The target is a bacterial cytoplasmic protein.

Target sequence: MNNPDLAKISDLKVDQKNLYREEVITDMKFATIRQLIPVLPDGQRDDRRNILFFGHTQIVTPGGALPLQFEIDAKSLKQAMDLFPEAVKKAFEELVEEMKEAQRRSESRIVVPGTPPGGKIVMP

Starting nanobody, numbered sequentially along the chain: QVQLVESGGGLVQPGGSLRLSCAASGFTIGDHFSSWVRQAPGEGFEWVSSIDDRGSTSDGDSAKGRFTTSRDDAKNTLYLQMSNLQPEDTGVYYCATFPGIGGRKFKTSWGQGTQVTVSS

The structures and effects described here are unverified predictions from a structural model, not measurements.

## Step 1: F33I

The first substitution was in the binder's CDR1, where F33 rested against H56, P67 and Q69 on the target's strands. The predicted interaction with the target suffered, and the starting design remained the reference. The model could not place the variant with confidence. Isoleucine is hydrophobic too, but it probably lacked the broad, flat face needed to cover three residues at once.

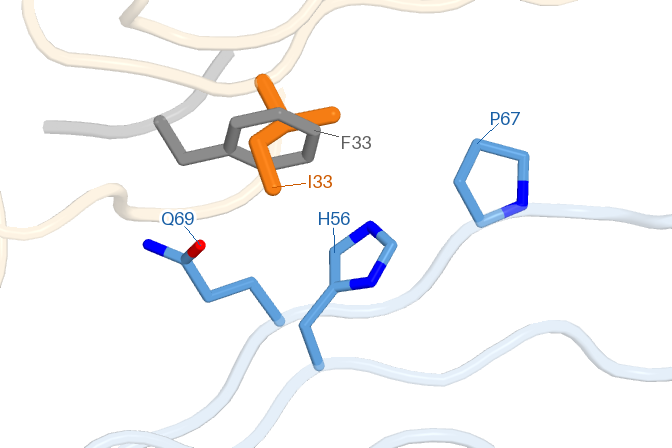
F33I beside target H56, P67 and Q69, with the old side chain gray, the new one orange and the target's residues blue. Here and below, any dashes link polar atoms that lie close in one sampled model; the discussion ignores those that don't recur across predictions.

## Step 2: R104K

R104, in the binder's CDR3, lay against target L52 and E71. Following R104K, the modelled complex was about equally stable, and the reference stood. Lysine made no lasting contact with the target, which suggests that arginine's contacts were dispensable when another long, positive side chain took its place.

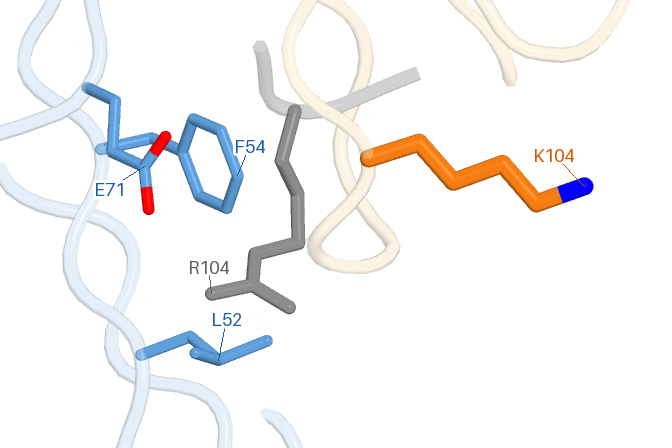
R104K with target L52, F54 and E71.

## Step 3: P99R

The backbone of P99, in CDR3, formed a hydrogen bond with target Q69. Judged against the reference, P99R conferred greatly diminished predicted binding and was dropped. No reliable binding arrangement emerged. Proline restricts the backbone and may have held the loop in position for that bond, whereas arginine brought flexibility, bulk and charge.

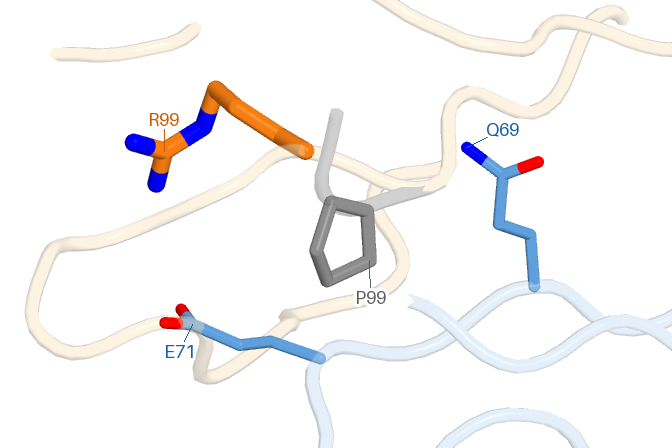
P99R laid onto the earlier design's pose, with target Q69 and E71.

## Step 4: I101D

Further along CDR3, I101 made a hydrophobic contact with target L36. Against the reference, I101D likely lost on binding by a wide margin, and it was discarded. The variant's position on the target was uncertain. A carboxylate beside leucine would give up favorable contact with water and gain little in return, a plausible reason for the loss.

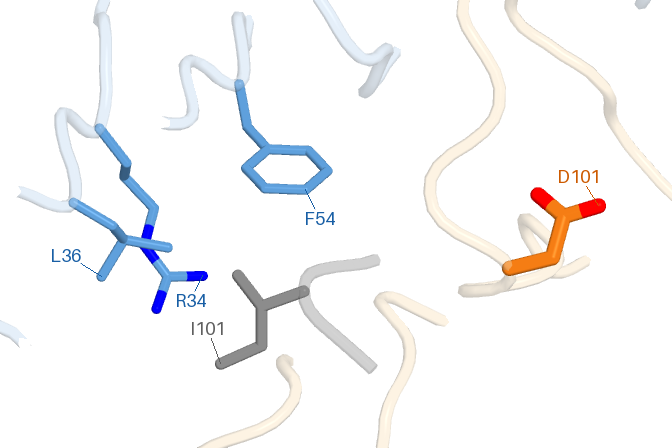
I101D laid onto the earlier design's pose, with target R34, L36 and F54.

## Step 5: S35E

The binder's S35, in CDR1, only grazed target P67. With S35E in place, the binder was predicted to outbind the reference, and this variant became the new reference. Glutamate brushed target L66 as well as P67. Its longer side chain may have filled some space, but such light contacts do not really explain the gain.

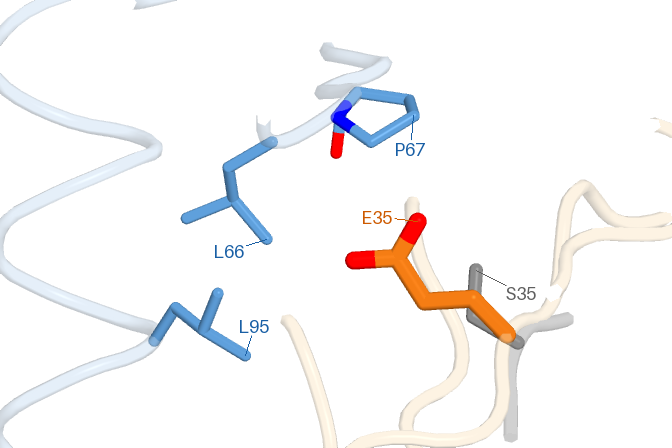
S35E with target L66, P67 and L95.

## Step 6: G100W

G100, in CDR3, lightly touched target F54 and Q69. G100W was predicted to be strongly affinity-reducing and was not kept. The model found no convincing way to seat the variant. Glycine fits tight spaces and allows backbone angles that other residues resist, so tryptophan may have crowded the target or distorted the loop.

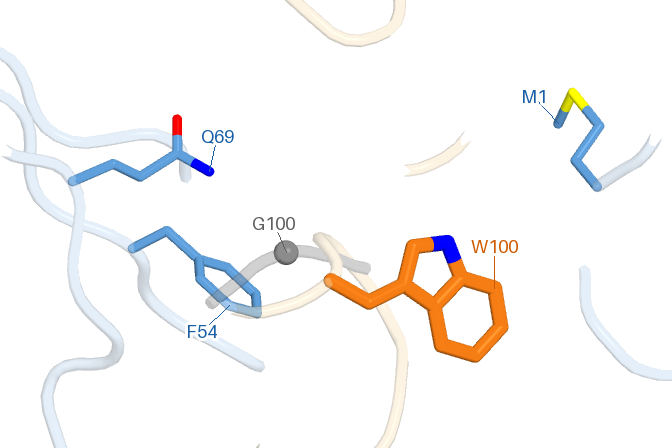
G100W with target M1, F54 and Q69.

## Step 7: R104V

This substitution returned to the binder's R104, which lay against target L52 and E71. The predicted interaction between the target and the R104V variant suffered greatly, so arginine stayed. No dependable pose was found. Since lysine had been tolerated without steady target contact, lost packing alone was an unlikely cause. Length or positive charge may have mattered, or valine's branching near the backbone may have disturbed CDR3.

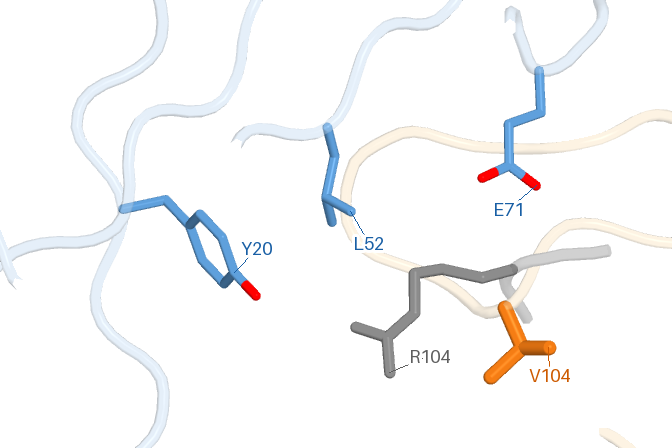
R104V laid onto the earlier design's pose, with target Y20, L52 and E71.

## Step 8: F98E

F98, in CDR3, contacted L68 and Q69 on a target strand and L95 on a target helix. Following F98E, the modelled complex was far less stable, and the reference was unchanged. The variant could not be positioned reliably. The substitution probably removed a hydrophobic bridge between strand and helix while forcing a charge between two leucines.

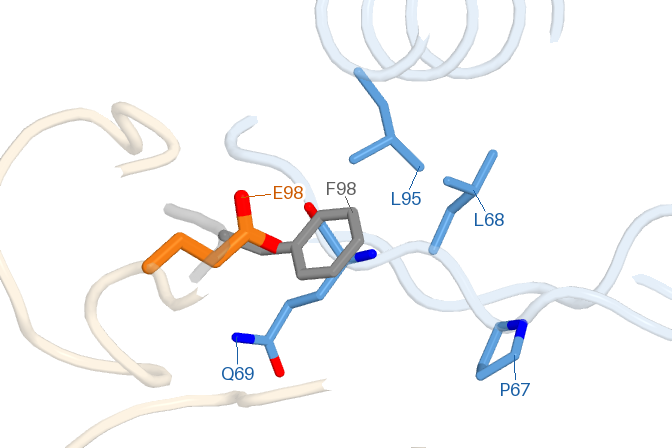
F98E with target P67, L68, Q69 and L95.

## Step 9: D53P

In the binder's CDR2, D53 formed a salt bridge with target R34. Judged against the reference, D53P conferred much weaker predicted binding and was set aside. The model gave no trustworthy arrangement of the complex. Proline cannot pair with arginine's charge, and its ring may also have strained the loop.

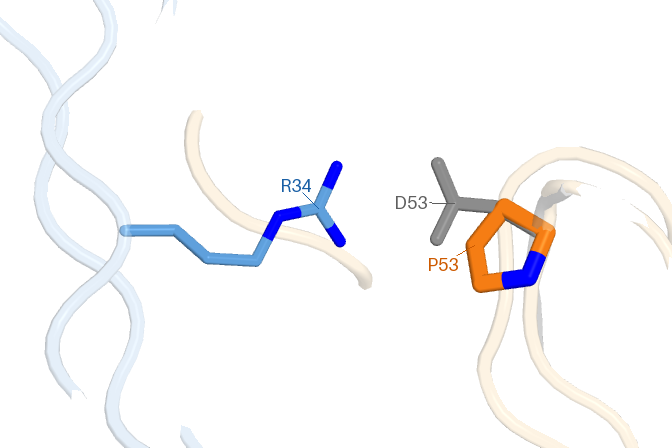
D53P laid onto the earlier design's pose, with target R34.

## Step 10: G100M

Methionine was next tried at the binder's G100, which had skimmed target F54 and Q69. Against the reference, G100M likely lost heavily on binding, and glycine was retained. Again the placement was uncertain. Methionine is slimmer and more flexible than tryptophan, so the difficulty apparently went beyond accommodating a rigid ring.

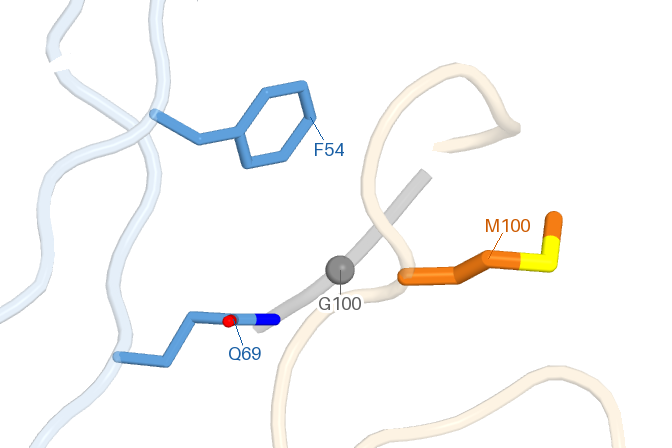
G100M with target F54 and Q69.

## Step 11: A96V

A96, at the base of CDR3, had no persistent contact with the target. With A96V in place, the binder was predicted to outbind the reference by far, and the variant, which also carried S35E, became the new reference. Valine itself just reached target L95, but the binder's T108 gained a backbone hydrogen bond to target E94. The benefit was probably indirect: two extra methyl groups may have braced the loop's base and settled its far end against the target helix.

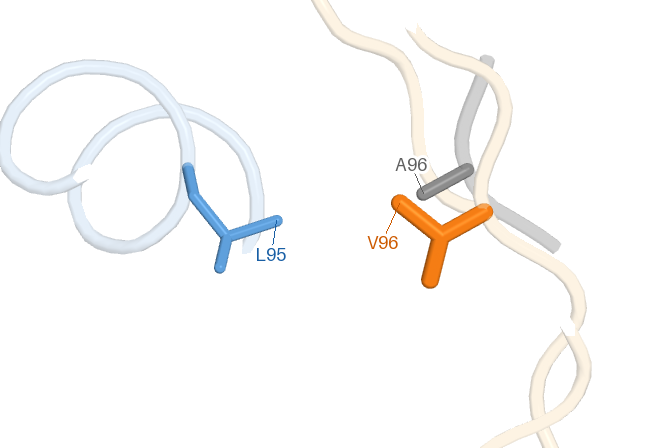
A96V with target L95.

## Step 12: K105L

K105, in CDR3, made only glancing contact with target E71. K105L was predicted to be strongly affinity-reducing and was not carried forward. Leucine found no steady partner, and two contacts disappeared elsewhere: binder P99 with target F70, and binder T108 with target L95. Lysine may have supported the loop's placement, perhaps through attraction to E71, despite touching so little.

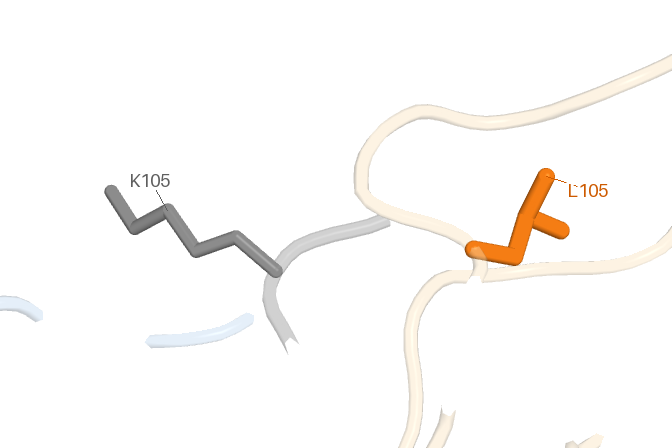
K105L, with the old binder laid onto the new pose and no target residue close enough to be drawn.

## Step 13: S50L

In CDR2, the binder's S50 brushed target P67. The predicted interaction between the target and the S50L variant suffered, and the reference held. Leucine did press against P67, but the binder shifted. Its F33 lost contact with target H56 and P67, and its P99 with target F70. The larger side chain seemed to gain one contact by displacing more useful ones.

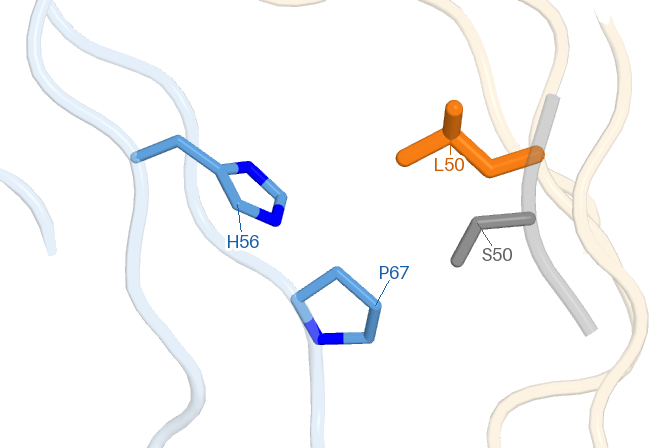
S50L with target H56 and P67.

## Step 14: R54Y

The binder's R54, in CDR2, formed a salt bridge with target E22 but also sat near the like charge of target R34. Following R54Y, the modelled complex was about as stable as before, and the reference was kept. Tyrosine lay against E22 and hydrogen-bonded to it. Elsewhere, binder R104 gained contact with target L52, and binder K105 a backbone hydrogen bond to target E71. These contacts and the relief of repulsion plausibly offset the lost salt bridge.

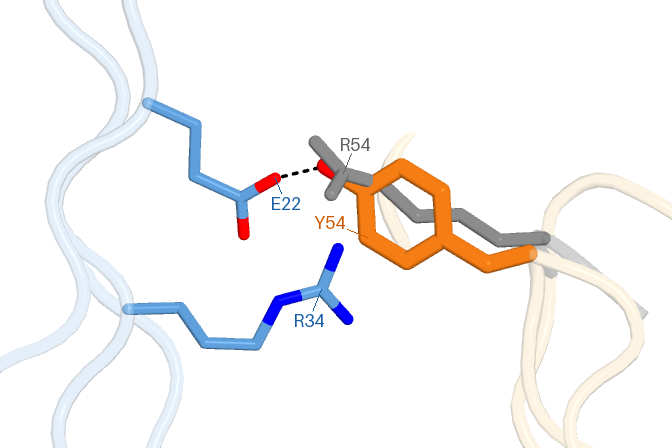
R54Y with target E22 and R34.

## Step 15: G100Y

Tyrosine was substituted for the binder's G100, which lay lightly against target F54 and Q69. Judged against the reference, G100Y conferred sharply diminished predicted binding and was dropped. Tyrosine only grazed F54, and the binder moved. Framework Q39 gained a hydrogen bond to target Q103, and framework Y94 and W110 met target A102. However, binder P99 left target F70, and binder T108 lost its hydrogen bond to target E94 and its contact with L95. As with tryptophan and methionine, the loop apparently could not take a large side chain here and keep its fit.

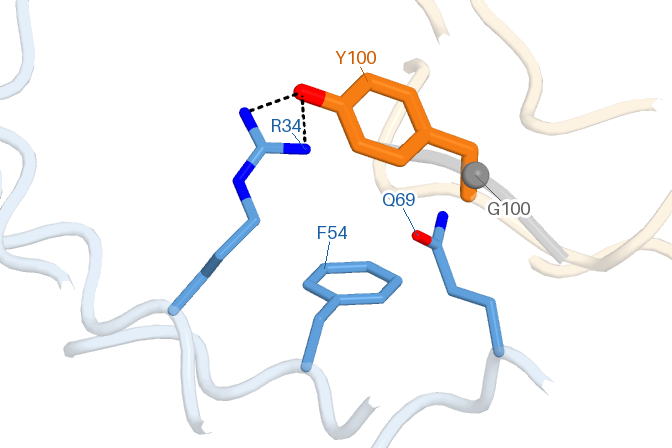
G100Y with target R34, F54 and Q69.

## Step 16: D53R

This substitution reversed the charge of the binder's D53, the salt-bridge partner of target R34. Against the reference, D53R likely lost badly on binding, and aspartate stayed. Arginine formed a salt bridge with target E22 but put positive charge near R34, and binder P99 lost contact with target F70. Together with D53P, this suggested that pairing with R34 mattered and that a bridge to E22 could not replace it.

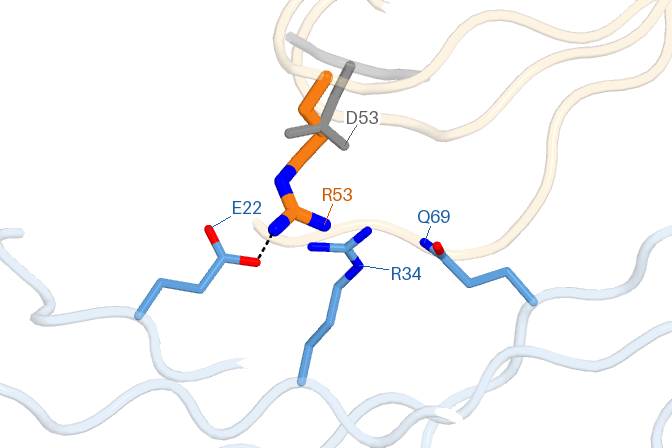
D53R with target E22, R34 and Q69.

## What the predictions favor

The best design came from step 11. It carried S35E and A96V and was predicted to bind far better than the starting nanobody, with a confidently modelled interface.

Final sequence: QVQLVESGGGLVQPGGSLRLSCAASGFTIGDHFSEWVRQAPGEGFEWVSSIDDRGSTSDGDSAKGRFTTSRDDAKNTLYLQMSNLQPEDTGVYYCVTFPGIGGRKFKTSWGQGTQVTVSS

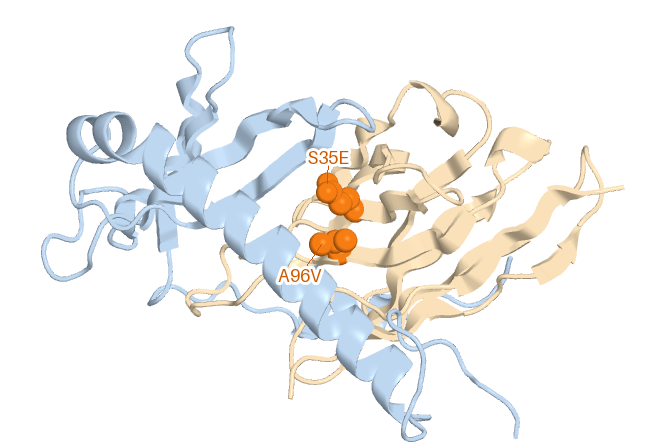
The final complex, with the target pale blue, the binder pale orange and the side chains changed by S35E and A96V as orange spheres.

The predictions favor a binder that covers both the target's strands and its adjoining helix. Binder positions 33 and 98 suit aromatic rings, the first over target H56, P67 and Q69, the second across L68, Q69 and L95. Position 101 suits a hydrophobic side chain against target L36, and position 53 an acid facing target R34. Binder position 54 accepts either arginine or tyrosine beside target E22. Glutamate is favored over serine at binder position 35, where it finally rested against target P67.

The shape of CDR3 appears just as important. The model prefers valine at its base at 96, proline at 99, glycine at 100, arginine or lysine at 104, and lysine at 105. In the final design, binder K107 formed a salt bridge with target E98, and binder T108 hydrogen-bonded to target E94. Framework F45 and W110 lay along the same helix, and W47 covered target L66 and P67, though none of these five residues was varied.

The predictions disfavor charges at the binder's hydrophobic contacts at 98 and 101, loss of the acid at 53, aliphatic replacements at 104 and 105, and added bulk at 50 or 100, where a new contact can cost several existing ones.